Engineer: The site on this CYTH domain-containing protein from Roseitalea porphyridii mixes greasy and aromatic side chains with charged ones. How does a minibinder cover the former without burying the latter unpaired?
The target: MAREIERKFLVVSDGWRPGARPVGRLRQGYLTEGSPSLRVRVKDGDKAQLTIKLGQGLTRDEYEYEIPIGDGEHLLAACEGRLVDKTRHLHDAGGDRAWEIDVYHGPLDGLVTAELELTDENEPVPDADWLGKELTGDPRWSNAELATKGAPVRLPPKGKDQP
The starting binder: MKRSALEVFELAAEILEDYKEENPNGDIIRAFKILFEIFEREFKEDGDEESLEIVREMVEKLR

Modelled complex:
């Protein structure tokens, strides 16, 4: 069990792209519709992992367990209608920290979020001109609810063929 | 953070039991059944007979 402390924001412009590095494509299927959440994640078709998150808000308990990729794909297929498909990038946030910037695909086209893992709940978050509204602690913006209910607002159009 | 297979299975089983109390949809039950069958195979391949018995009881309850 590990505590995860994380702040989450909408991303409202493309200014992050020149400084970002791609991590990979993440396809996630949710076995639960909220908290606690239980999901399978397949990264780039290569690795599969289960994740359980307990709690709500800024700080949550997180459990991770690697499974064979074939099992991950099988379990994803059983999560139809409860999927997230996104491409993750990293952008420097200072102090050996990085923003995780996720560009969503499919039903969530147009959504881009930024997450920063913190070591302390009161740690200041660096400012950036591509950050928008803070989403931290709002369950409607959790990936589990995004997967099952879609975004709580209308999303802007996504540019063609962008990762 | 890595966890033992049994710890993760037991957490998943607790989550499912709570969902059954709240009248879960059949699609959710089917996904959990697939998940537990993954753990069943893993415990069988590892020769962990104690864990295997625990998982098999859960899989039977979902039939």
């Amino acid at each position: 069990m590990a505590r995860e402390i994380e702040r989450k924001f909408l991303v409202v412009s493309d200014g992050w792209r020149p400084g970002a590095r791609p991590v990979g494509r993440l396809r996630q299927g949710y076995l639960t519709e909220g908290s606690p959440s239980l999901r399978v994640r397949v990264k780039d078709g290569d690795k599969a992992q289960l994740t359980i998150k307990l709690g709500q808000g800024l700080t949550r308990d997180e459990y991770e367990y690697e499974i064979p990729i074939g099992d991950g794909e099988h379990l994803l297929a059983a999560c139809e209608g409860r999927l997230v498909d996104k491409t993750r990038h990293l952008h420097d946030a200072g102090g050996d920290r990085a923003w995780e910037i996720d560009v969503y695909h499919g039903p969530l086209d147009g959504l881009v979020t930024a997450e920063l893992e913190l070591t302390d709940e009161n740690e200041p978050v660096p400012d950036a001109d591509w950050l928008g509204k803070e989403l931290t602690g709002d369950p409607r913006w959790s990936n589990a609810e995004l997967a099952t209910k879609g975004a709580p607002v209308r999303l802007p159009p996504k540019g063609k063929d962008q990762p | 953070m890595k966890r033992s297979a049994l710890e993760v299975f037991e957490l998943a089983a607790e989550i499912l039991e709570d969902y059954k109390e709240e009248n879960p949809n059949g699609d959710i039950i089917r996904a959990f059944k697939i998940l537990f069958e993954i753990f069943e195979r893993e415990f069988k391949e590892d020769g962990d007979e104690e864990s295997l018995e625990i998982v098999r009881e859960m899989v039977e309850k979902l039939r």

Analyst: It starts by laying two helices across the site. However plausible, every structure and binding effect here is computed rather than measured.

Engineer: Take I28→M + E42→F as the first step. Does it outperform the starting binder?

Analyst: No, it is predicted to underperform badly. In the binder's second helix, I28 rests against target E33 and R82, while E42 hydrogen-bonds to target Y65. The variant has no reliable placement. Phenylalanine cannot make that hydrogen bond, but either mutation could be responsible.

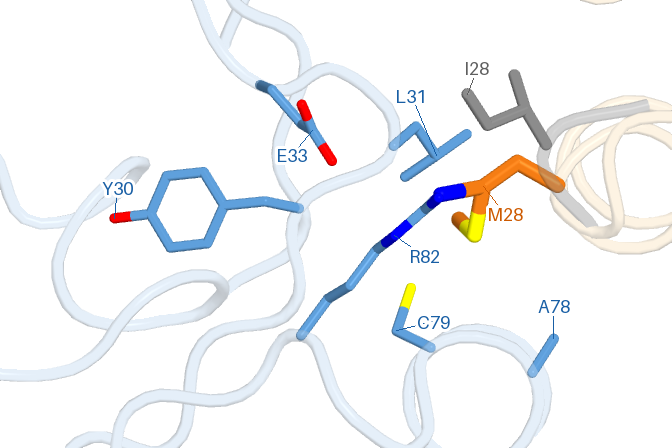
I28→M near target L31, E33 and R82, with the old side chain gray, the new one orange and target residues blue. Only one of the repeated predictions is pictured each time, with dashes for its possible hydrogen bonds; the discussion ignores those that don't recur across predictions.

Engineer: Does L11→F + F32→L gain or lose affinity?

Analyst: It loses a great deal of predicted affinity. Position 11, in the first helix, still meets target I52 and Y63. But where F32 covers target L31, T32 and L38, leucine makes no lasting contact. Binder A31 and L35 also lose target L31, despite new contacts along the first helix. I suspect the missing ring, though the mutations are not separated.

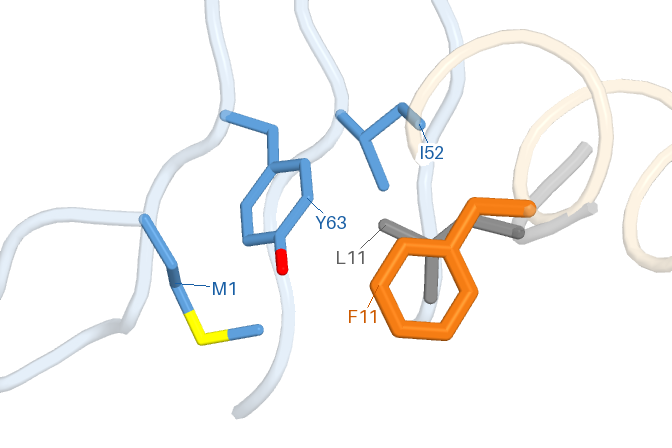
L11→F beside target I52 and Y63.

Engineer: Is R41→P a gain or a loss?

Analyst: Seemingly a heavy loss, by prediction. Binder R41 forms a salt bridge with target D71. Proline removes the charge and probably distorts the second helix, and no dependable pose remains.

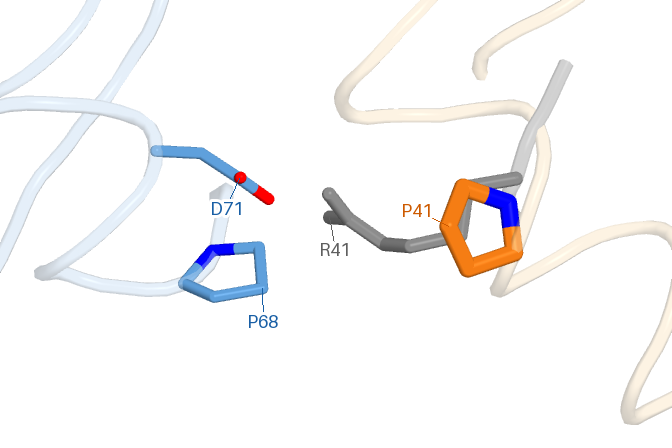
R41→P, overlaid on the earlier pose, near target P68 and D71.

Engineer: Does E42→G beat the parent sequence?

Analyst: No, it is predicted to fall far short, with no convincing pose. Glycine gives up both packing and hydrogen bonding with target Y65, and its flexibility may weaken the helix.

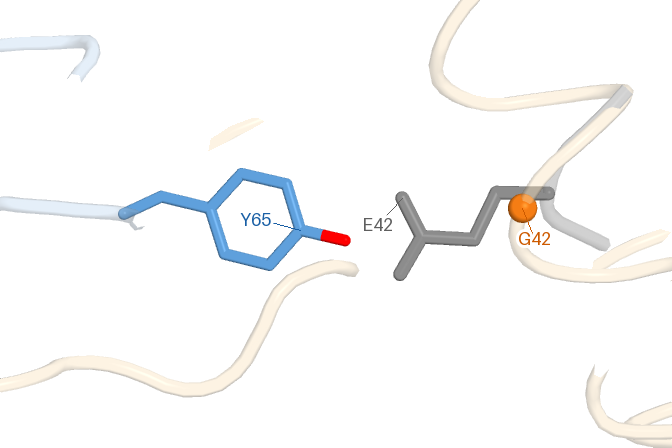
E42→G beside target Y65.

Engineer: What does D27→Q + I28→V do to affinity?

Analyst: It gains predicted affinity and becomes the parent sequence. Binder D27 only grazes target R82, whereas Q27 lies against it and hydrogen-bonds to it and to the target backbone at A78 and E80. Glutamine is longer and can donate hydrogen bonds, which plausibly suits this edge. V28 gives up isoleucine's packing, only brushing target L31 and R82. Elsewhere, binder I15 picks up target I52, and E42 stops packing against Y65. Neither mutation can take sole credit.

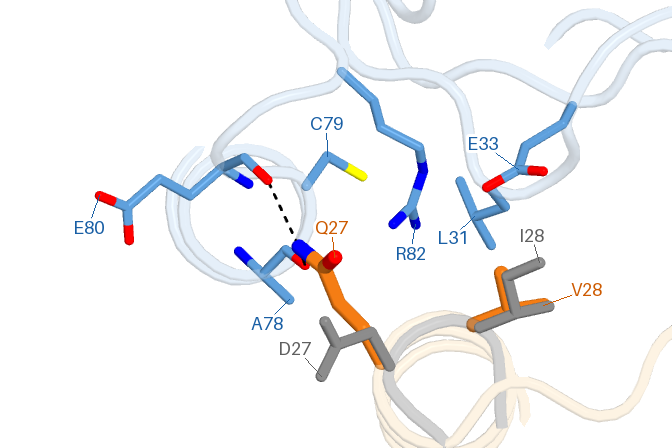
D27→Q + I28→V among target E33, A78, E80 and R82.

Engineer: Where does Y19→E land, gain or loss?

Analyst: Apparently a large loss, with no settled pose predicted. Binder Y19, in the first helix, has no persistent target contact in this parent sequence, so contacts don't explain it. Repulsion from nearby target E33 is one possibility.

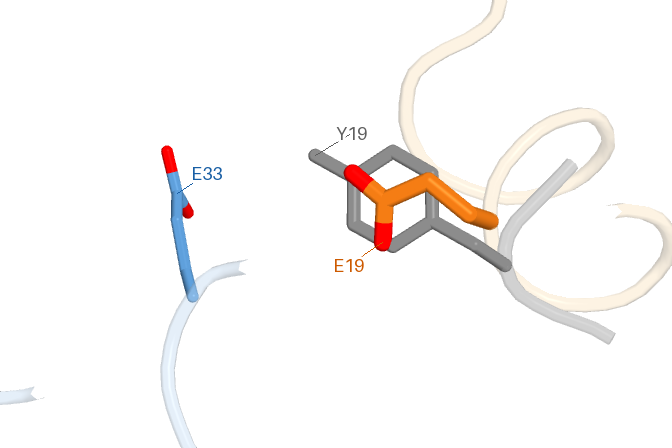
Y19→E, overlaid on the earlier pose, near target E33.

Engineer: Is it fair to say I15→M outperforms the parent sequence?

Analyst: No, predicted binding is on par, so I15 stays. From the first helix, isoleucine touches target P36 and I52. Methionine keeps P36 and trades I52 for T32, S37 and L38, while binder Q27 loses its hydrogen bond to R82. Either hydrophobic side chain seems to serve.

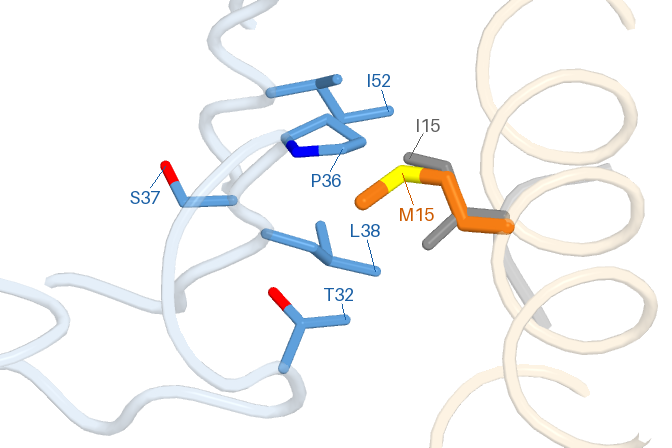
I15→M among target T32, P36, S37, L38 and I52.

Engineer: Does affinity rise or fall with V8→N?

Analyst: It falls sharply in the prediction. Binder V8, in the first helix, sits against target Y65. Asparagine instead touches target E33 and hydrogen-bonds to its backbone, in a different binding pose. A polar amide probably fits the original greasy surface poorly.

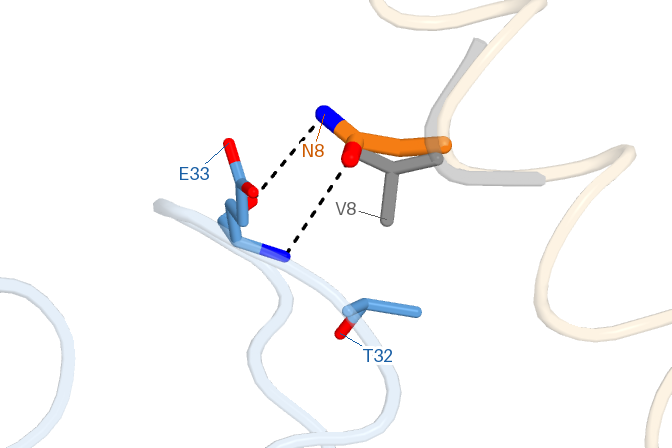
V8→N near target T32 and E33, with the old binder overlaid on the new pose.

Engineer: How do you read I15→G?

Analyst: As a severe predicted loss, without a trustworthy pose. Glycine has no side chain to cover target P36 and I52, and it may loosen the first helix.

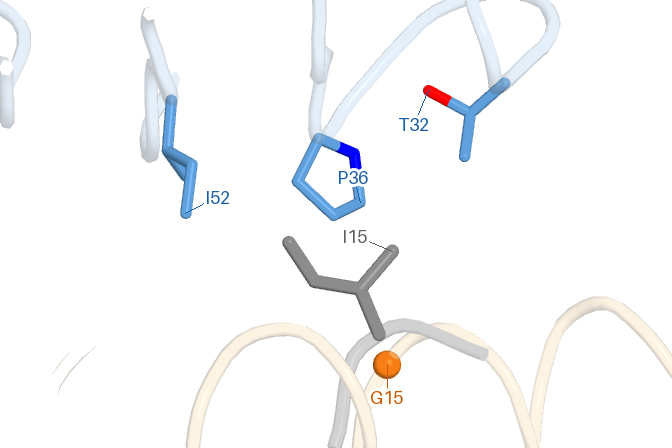
I15→G, overlaid on the earlier pose, near target T32, P36 and I52.

Engineer: Does Y19→H + E42→D improve on the parent sequence?

Analyst: No, it is expected to bind far worse, and its placement is uncertain. The shorter aspartate may not reach target Y65 for E42's hydrogen bond. Y19 has no stable target contact to lose, but its replacement could matter too.

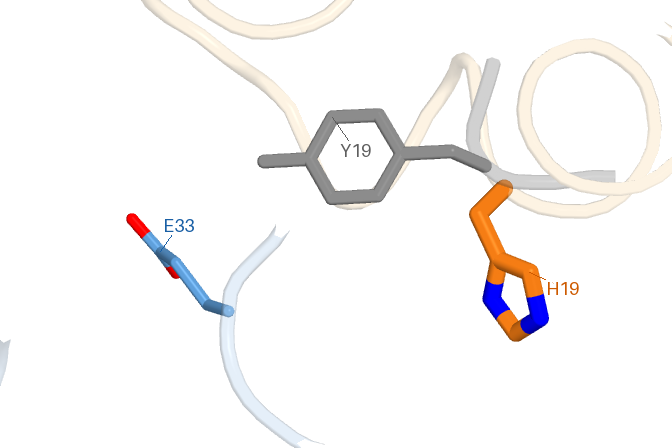
Y19→H, overlaid on the earlier pose, near target E33.

Engineer: Does M1→Q + E14→Q gain or lose affinity?

Analyst: Neither; predicted affinity is conserved, and the parent sequence stands. The binder's terminal M1 only skims target M1 and E64, and neither glutamine holds a contact, nor does the original E14 in the first helix. Binder I15 gains target T32, while Q27 loses its bond to R82. Both mutated positions look peripheral.

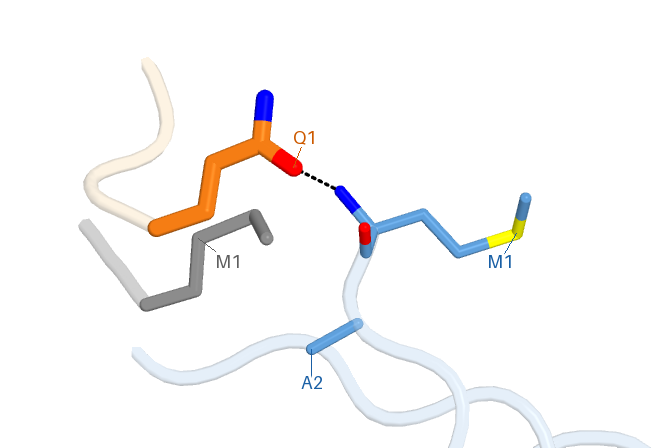
M1→Q near target M1 and A2.

Engineer: Would you call I15→R a gain or a loss?

Analyst: Seemingly a major loss, as no firm pose is predicted. Arginine puts a charge where isoleucine meets the nonpolar target P36 and I52, which is probably costly to bury.

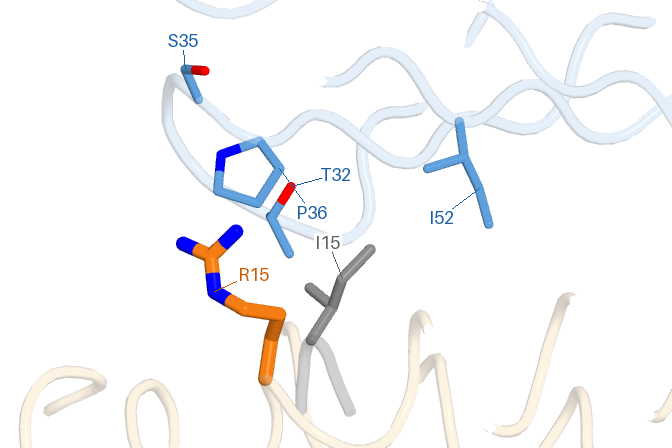
I15→R, overlaid on the earlier pose, near target T32, S35, P36 and I52.

Engineer: Does I15→R + F39→V outperform the parent sequence?

Analyst: No, it is predicted to do far worse, again with no reliable pose. Binder F39, in the second helix, covers target L50 and Y65, and valine is much smaller. But arginine alone already causes a large drop, so valine's effect is unknown.

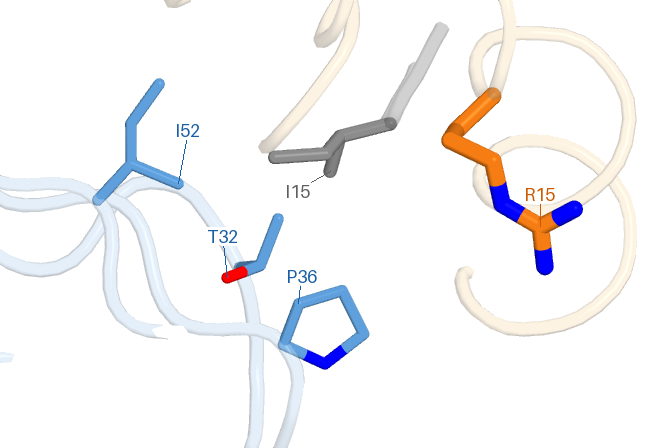
I15→R from this pair, overlaid on the earlier pose, near target T32, P36 and I52.

Engineer: Which way does F39→Y move affinity?

Analyst: Steeply down in the prediction, leaving the pose unresolved. Tyrosine adds just a hydroxyl to the ring lying against target L50 and Y65. That spot may lack the room or a hydrogen-bonding partner for it.

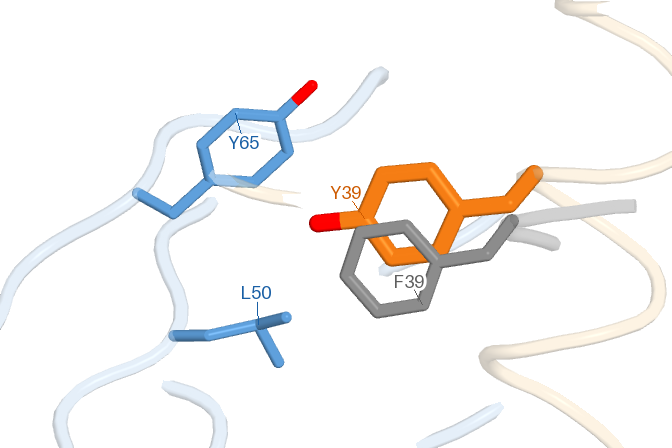
F39→Y, overlaid on the earlier pose, beside target L50 and Y65.

Engineer: Is V8→M a gain or a loss?

Analyst: Seemingly a gain in predicted binding, and it joins the parent sequence. Valine reaches only target Y65, while methionine also reaches L50, I52 and Y63. A longer, flexible, nonpolar side chain apparently fills space across these strands that valine leaves open.

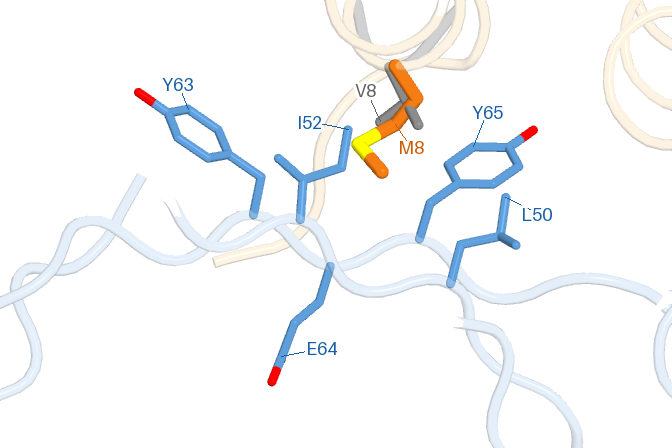
V8→M among target L50, I52, Y63 and Y65.

Engineer: Does A31→I outperform that parent sequence?

Analyst: Yes, it is predicted to bind better and is kept. In the binder's second helix, alanine touches only target L31, and isoleucine adds A78 and C79. The extra hydrophobic bulk probably fills a gap, although binder I38 loses contact with target I67.

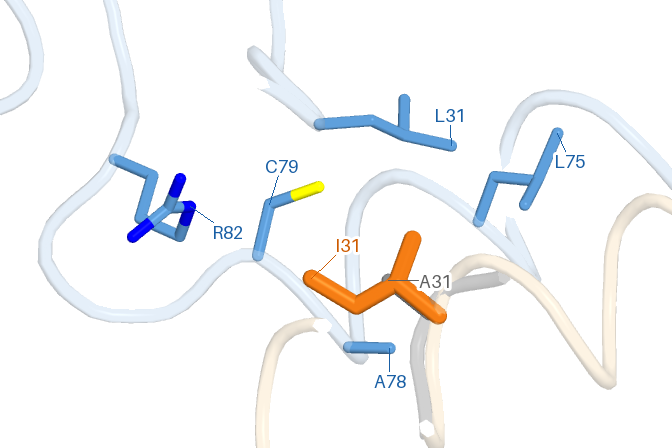
A31→I among target L31, A78 and C79.

Engineer: Which design comes out best overall?

Analyst: The one carrying V8→M + D27→Q + I28→V + A31→I. It has a confidently modelled interface and is predicted to bind far better than the start.
Its sequence: MKRSALEMFELAAEILEDYKEENPNGQVIRIFKILFEIFEREFKEDGDEESLEIVREMVEKLR

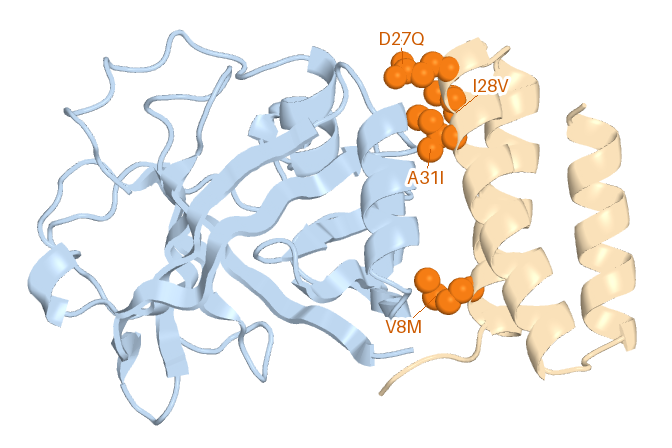
The final complex, with the target pale blue, the binder pale orange and side chains differing from the start as orange spheres.

Engineer: So what does this target want from a binder?

Analyst: The predictions favor a well-filled hydrophobic center. Binder M8, L11 and F39 cover the target strands around L50, I52, Y63 and Y65, and position 15 takes isoleucine or methionine against target P36. Binder I31, F32 and L35 gather around target L31, while I34 and I38 meet target L75.

At the rim they favor polar partners: binder Q27 for the target backbone at A78 and E80, R41 for target D71, and E42 for target Y65. Binder Y19 is worth keeping, and it hydrogen-bonds to target E33 in the final model. They disfavor asparagine at 8, arginine at 15, glutamate at 19, a hydroxyl on the ring at 39, and glycine or proline in place of helical contact residues.